The target was small ribosomal subunit protein bS6 from the Patescibacteria group.

Target sequence: MNRNYELVVILDPELKAEEQEKLLSKIKKQIAEAEGAIAEAKELGKKELAYPIRKKKAGIFYVFNFSLTSEKAASLEQKLRMEEQVLRFLLVVKETPLDKKEGDKGGK

Starting minibinder sequence: GEIEFTRVEKTRDGDIRWVIAVDEDGNEYEPYAIARRDDDPDYYMVALRIISDKRKRYVAFVPKDADENNPKKGKAYLISEQ

In silico complex, binder last:
């Protein structure tokens, strides 16, 4: 069963543009190969961090919105943990199916 | 904006269950996602939303030692307004 996910990824701020694009393409490819559907990929830009992460004082923030099964999302998480150039990430289940179904159609 | 973390509760597995966070304008934040298996020794990464406007979603790094007797200041980073 597919669920909607929001993935926040924080990249090493010292990545060169080519390295950044390669890593982003790798993440998108992993989602696509897992038969996921990317609804949105947003670049939020380089941001100063309130606390250093792995001695980095800034990070490049991206947000991906996509659908995957929970098993494949767990696999994606493990692959992201192996990426040295990903400082931190957070994978969140976005959807509350009961609220959407009741709110949109139950009103009749 | 700058936020203050005054309460951090965890499940037995170490996931964040509850965070009390308020920014300098008085907006209160609630957690809506719990970081599973967090390797950082000092900070949880959490998803927060403003209680009065839940379309505004953020991520924050919550010091693992924050609580009512040891409040910590930090930053929330806007990730969505939809």
């Amino acid at each position: 069963m597919n669920r909607n996910y929001e993935l926040v990824v924080i990249l090493d701020p010292e990545l060169k543009a080519e390295e950044q694009e390669k890593l982003l393409s790798k993440i998108k490819k992993q989602i696509a190969e897992a038969e996921g559907a990317i609804a949105e990929a947003k670049e939020l830009g380089k941001k100063e961090l309130a606390y250093p992460i792995r001695k980095k004082k800034a990070g490049i923030f991206y947000v991906f919105n996509f659908s995957l099964t929970s098993e494949k999302a767990a696999s994606l998480e493990q692959k992201l943990r192996m990426e040295e150039q990903v400082l931190r990430f957070l994978l969140v289940v976005k959807e509350t199916p009961l609220d959407k179904k009741e709110g949109d159609k139950g009103g009749k | 904006g700058e936020i203050e973390f005054t309460r951090v509760e965890k499940t037995r597995d170490g996931d964040i269950r509850w965070v009390i966070a308020v920014d300098e304008d008085g907006n209160e934040y609630e957690p809506y996602a719990i970081a599973r298996r967090d390797d950082d020794p000092d900070y949880y990464m959490v998803a927060l939303r403003i209680i009065s406007d839940k379309r505004k979603r953020y991520v924050a790094f919550v010091p693992k030692d924050a609580d009512e007797n040891n409040p910590k200041k930090g930053k929330a980073y806007l990730i969505s307004e939809q």

All structures and binding effects described here were predicted by computation, not measured.

Round 1 combined Y32H, R37E and Y43D. In the starting binder, the first reference, Y32 hydrogen-bonded to target E6 and rested on target V92, R37 lay near the like-charged target R81, and Y43 leaned on target Y51. Taken together, the substitutions appeared binding-neutral in the prediction. D43 added a hydrogen bond to target Y51 and a salt bridge to target R88, while H32 lost the bond to target E6 and E37 only grazed target R81. Gains and losses may have cancelled, and none was kept.

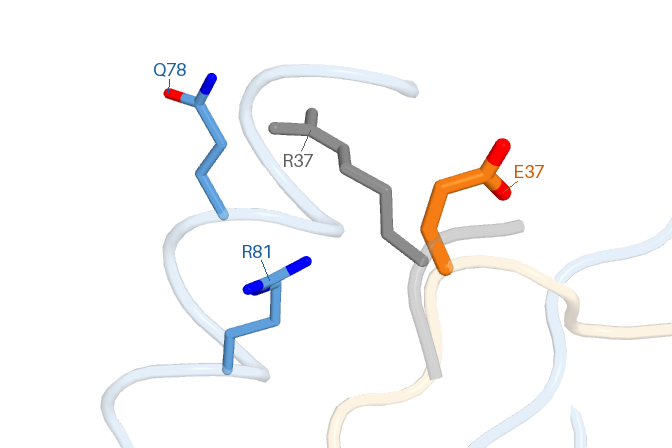
R37E with target Q78 and R81, showing the old side chain in gray, the new one in orange and target residues in blue. These views use one predicted model apiece and draw its polar contacts as dashes; the text goes by what most predictions agree on, which may be fewer bonds.

Round 2 tried D38K, Y43D and M45Y. Binder loop residue D38 had formed a salt bridge with target R88, while on strand 4, Y43 touched target Y51 and M45 nestled among target V8, R88, F89 and L90. With this trio, the binder was predicted to bind worse. Its pose shifted, K38 landed against the positive target R81, D43 hardly reached target R88, and Y45 retained only target L90. A lost salt bridge and a poorly fitting ring were both plausible causes, though neither was isolated.

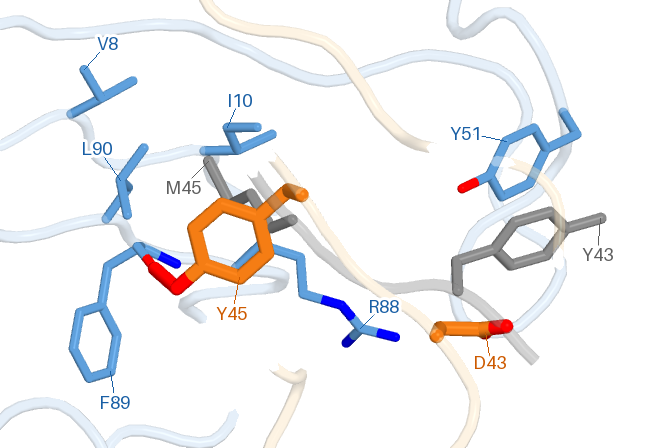
M45Y and Y43D with target V8, I10, Y51, R88, F89 and L90.

Round 3 made R37E alone, at the binder loop position near target R81. The expected effect on affinity was beneficial, and this design became the reference. E37 made no lasting target contact. Removing repulsion might have helped, but binder R36 moved up against the same R81 and binder F61 lost touch with target R88, so the contacts did not clearly explain the gain.

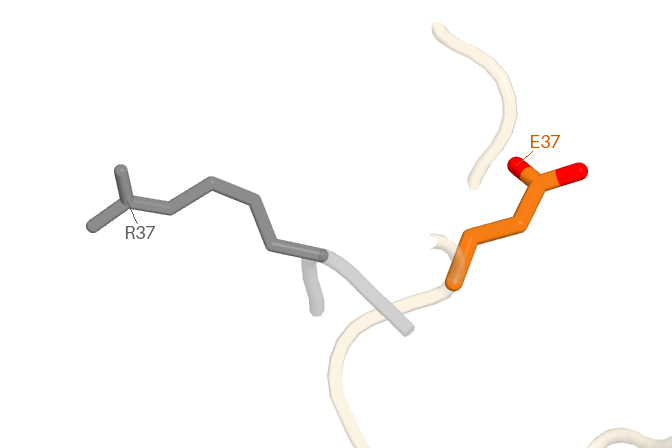
R37E, with the old binder laid onto the new pose and no target residue close enough to draw.

Round 4 introduced A76L on binder strand 6, where alanine had no stable contact with the target. Taken on its own, A76L was computed to be binding-neutral. Leucine also found no partner. Elsewhere, binder D39 and D40 gained contacts while P63, K73 and Y77 lost some, perhaps an even trade.

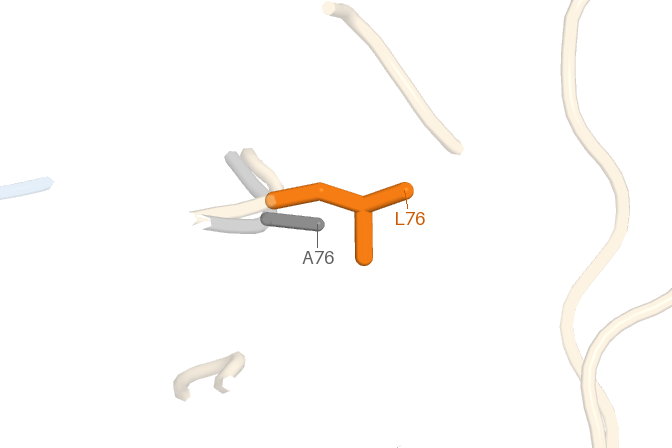
A76L, with no target residue near enough to show.

Round 5 tested R36D in the binder loop, where R36 now pressed against target R81. The binder ended up with about the same predicted affinity. D36 turned a like-charge pairing into a salt bridge with target R81, but such bridges in flexible loops often yield little, because water competes for both charges.

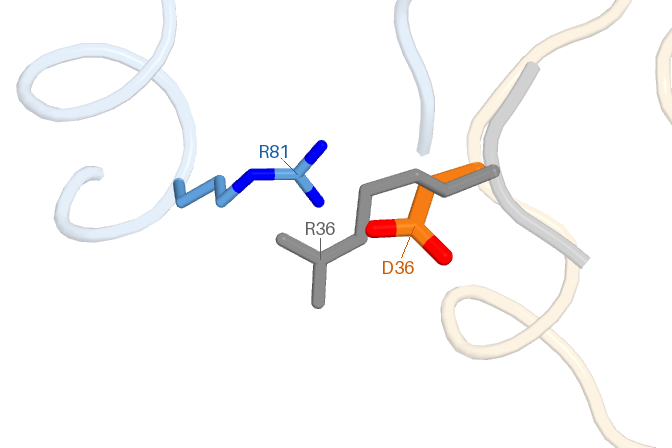
R36D with target R81.

Round 6 placed L78P on binder strand 6, where leucine only brushed target L44. No effect on affinity was expected from the result. Proline brushed the same residue, and binder R36 eased away from target R81. The leucine side chain had probably contributed little.

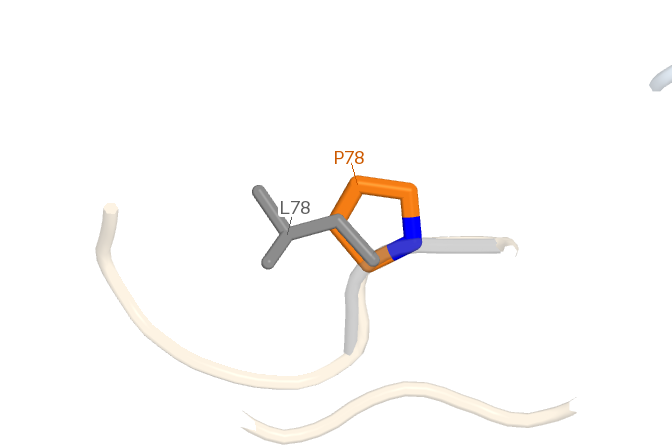
L78P, with no target residue within drawing distance.

Round 7 made F61L on binder strand 5, replacing a ring that lay against target I10 and I53. By itself, F61L appeared neutral for modelled binding. Leucine held only target I53, but binder M45 reached target I10 and binder V59 met the target's own F61. Neighboring hydrophobic residues seemed to compensate for the smaller side chain.

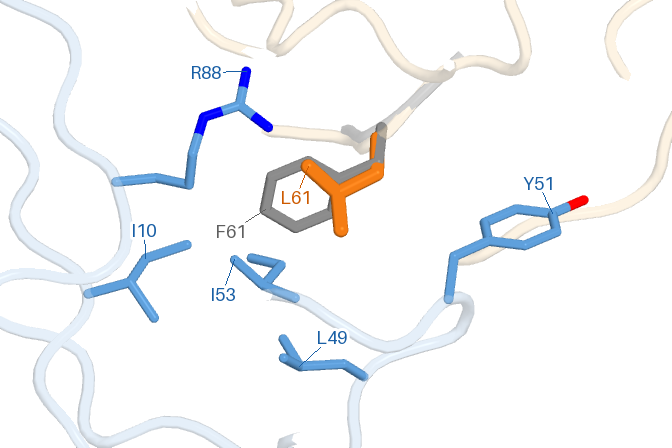
F61L with target I10, L49, Y51, I53 and R88.

Round 8, still building on the round 3 reference, tried Y43T, where the binder's tyrosine leaned on target Y51. The binder ended up binding better in the prediction and became the reference. T43 kept that contact and hydrogen-bonded to target R88 through both backbone and side chain, while binder D40 and F61 also settled against that arginine. Threonine is compact and suits strands, which may have allowed a closer approach.

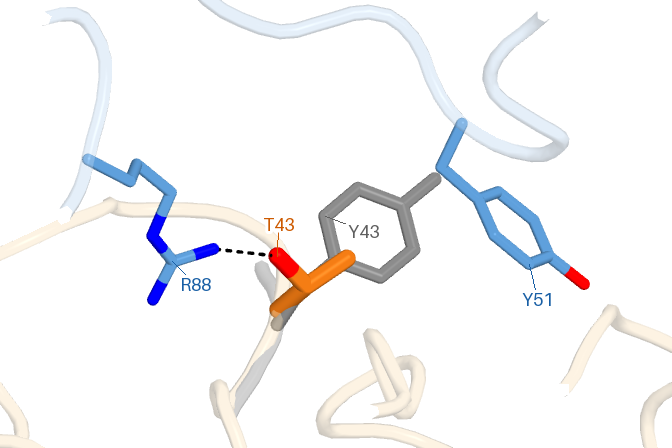
Y43T with target Y51 and R88.

Round 9 introduced D40S, replacing a binder loop aspartate that lay against target R88 and formed a salt bridge with it. The computed effect on affinity was negligible. Serine scarcely reached the arginine, which was perhaps held well enough by binder D38 and T43.

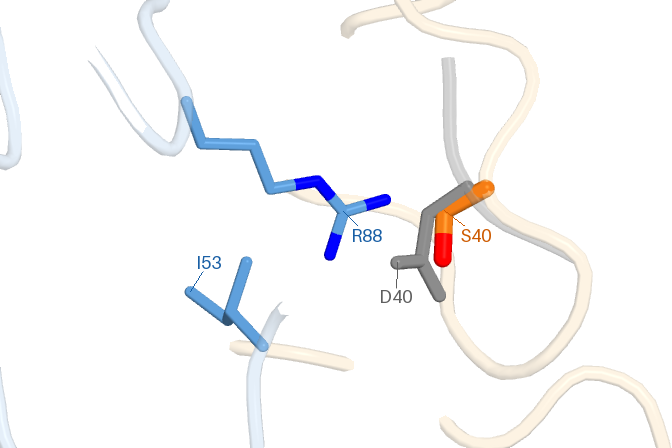
D40S with target I53 and R88.

Round 10 combined W18Y, I20D and K73N. Binder W18 and I20, on strand 2, had no regular target partners, while K73, on strand 6, made a backbone hydrogen bond to target Y51. As a group, the substitutions were predicted to be binding-neutral. Y18 and D20 stayed out of the interface, and N73 preserved the backbone bond, which presumably did not need a lysine.

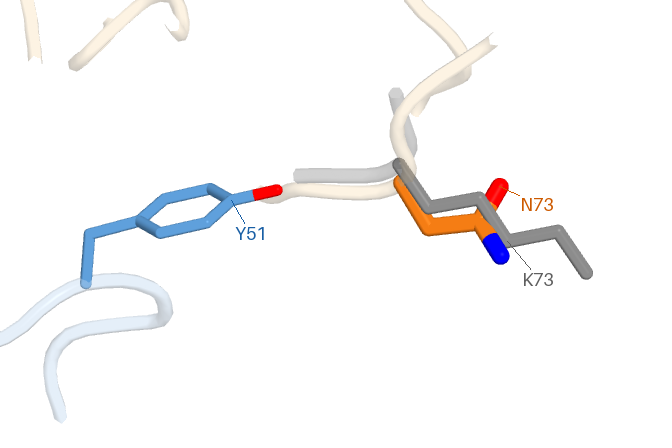
K73N with target Y51.

Round 11 tested S80E on binder strand 6, where serine skimmed target E6 and K42. The binder was modelled to bind about as well as before. E80 formed a salt bridge with target K94 but sat near the negative target E6. Meanwhile, binder R57 lost both its bridge to that glutamate and its unfavorable proximity to that lysine, so the charge effects probably balanced.

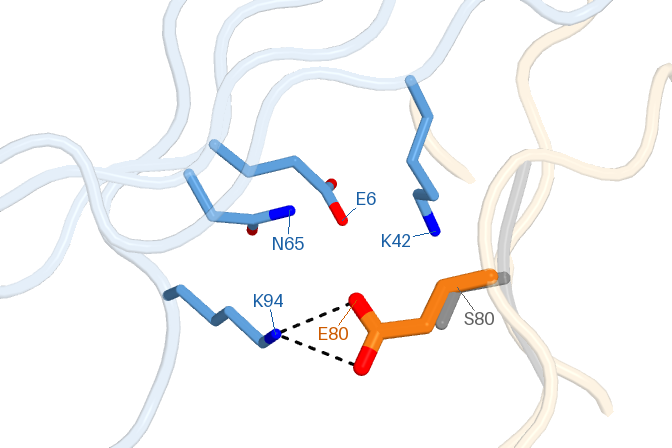
S80E with target E6, K42, N65 and K94.

Round 12 made R57L on binder strand 5, where arginine paired with target E6 and lay near target K94. The predicted effect on affinity was detrimental. Leucine made only glancing contact with target E6, and a new hydrogen bond to it from binder S80 apparently could not replace the salt bridge.

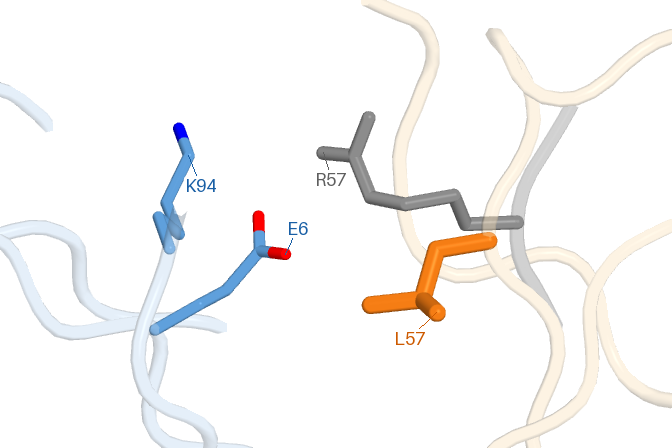
R57L with target E6 and K94.

Round 13 tried P63I on the same strand, where proline rested on target Y51. Taken on its own, P63I appeared to disfavor computed binding. Isoleucine still touched the tyrosine, but binder T43 no longer did, suggesting that the larger side chain disturbed their shared fit.

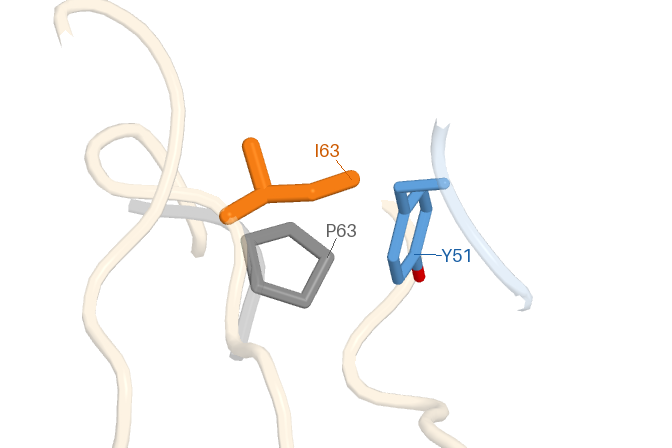
P63I with target Y51.

Round 14 applied E4D, E37R and K73N to the round 8 reference. Binder E4, on strand 1, and E37 had no persistent target contacts, and K73 bonded through its backbone to target Y51. With these substitutions, the binder was predicted to bind better and became the reference. D4 remained out of contact, N73 kept the backbone bond, and the restored R37 again lay near target R81. These contacts did not explain the gain, and no single substitution could be credited. Since round 3 was undone here, the preferred charge at position 37 may depend on context.

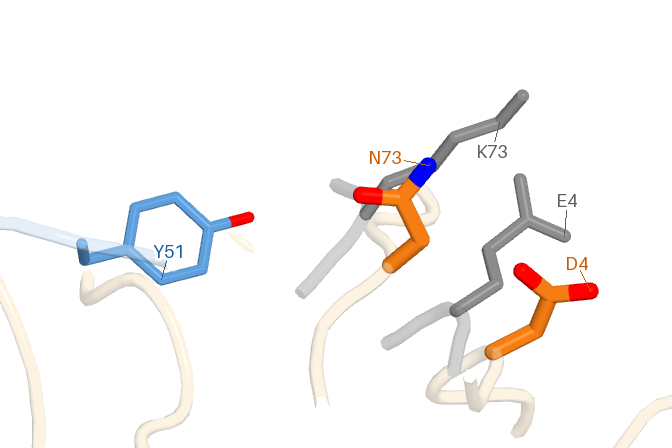
K73N and E4D with target Y51.

Round 15 combined E30Y, D40Q and F61S. Binder E30, on strand 3, had no settled partner, D40 paired with target R88, and F61 lay against target I10, I53 and R88. The expected effect on affinity was strongly detrimental. Y30 stayed uninvolved, Q40 touched target R88 without a salt bridge, and S61 merely grazed target Y51 and R88. Because F61L and D40S had been tolerated, lost hydrophobic bulk at binder position 61 was the likeliest cause, though it was not tested alone.

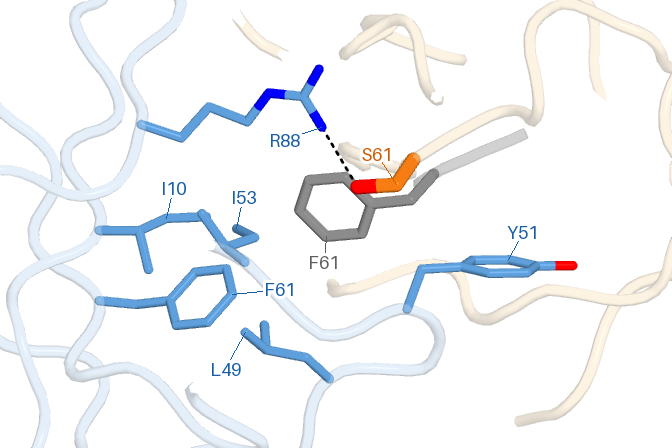
F61S with target I10, L49, Y51, I53, F61 and R88.

Round 16 introduced Y77W on binder strand 6. The tyrosine sat against target K47, L49 and F61 and hydrogen-bonded to the backbone of target E48 and A50. On its own, Y77W was predicted to disfavor binding greatly. Tryptophan kept the same packing partners but lost the hydrogen bonds, while binder F61 gained target L49 and binder V59 lost target V8. The site probably needed tyrosine's hydroxyl, and the larger ring may also have fitted less well.

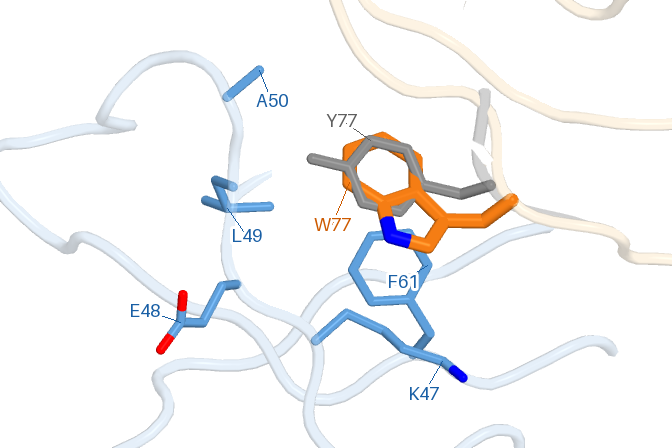
Y77W with target K47, E48, L49, A50 and F61.

Round 17 tried W18F, I34T and R37E. Binder W18 had no consistent target contact, I34, on strand 3, lightly touched target L90, and R37 lay near target R81. The binder ended up with weaker predicted binding. F18 and T34 behaved much like their predecessors, E37 only skimmed target R81, binder R36 gained a salt bridge to target E77, and binder V59 lost target F61. That lost packing may have mattered, but the cause remained unclear.

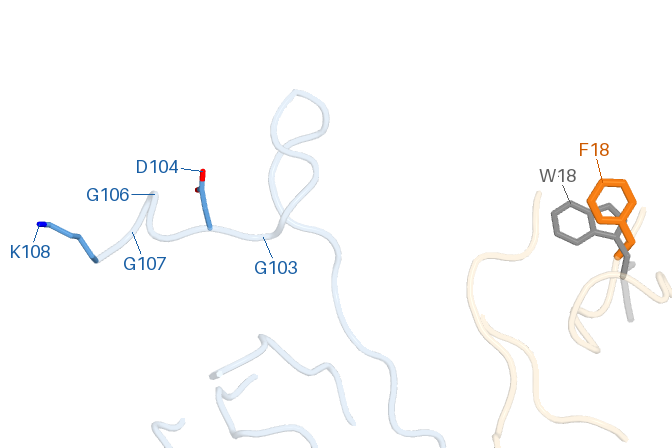
W18F with target G103, D104, G106, G107 and K108.

The best design overall was the round 14 reference, which differed from the start by E4D, Y43T and K73N. It was predicted to bind far better than the starting binder, with a confidently modelled interface.

Final sequence: GEIDFTRVEKTRDGDIRWVIAVDEDGNEYEPYAIARRDDDPDTYMVALRIISDKRKRYVAFVPKDADENNPKNGKAYLISEQ

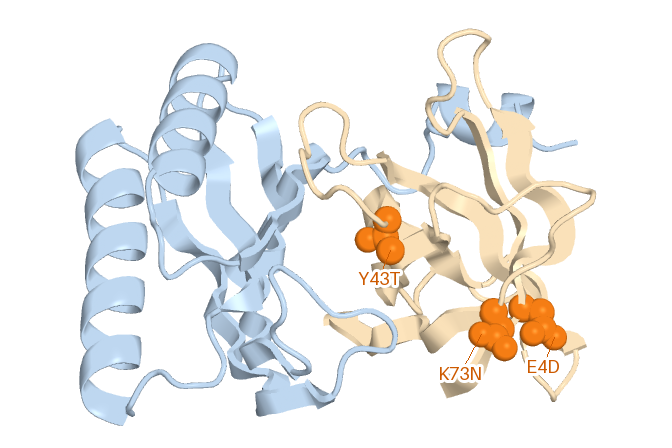
The whole final complex, with the target in pale blue, the binder in pale orange and the side chains changed by E4D, Y43T and K73N as orange spheres.

Against this target, the predictions favored a hydrophobic strand face, with binder M45, V59, F61 and I79 covering target V8, I10, L44, I53, F61, V63 and L90. Binder position 61 accepted phenylalanine or leucine. Around that face, they favored tyrosine at 77 to bond to the backbone of target E48 and A50, threonine at 43 to engage target Y51 and R88, proline at 63 beside target Y51, and arginine at 57 to pair with target E6. The best design also kept Y32 against target E6 and V92, and acidic loop residues near target R88, although D40 was dispensable.

The predictions argued against tryptophan at binder position 77, leucine at 57 and isoleucine at 63. Less certainly, since these came with other substitutions, they disfavored serine at 61, tyrosine at 45 and lysine at 38. New salt bridges at the rim, to target R81 or K94, brought no predicted gain.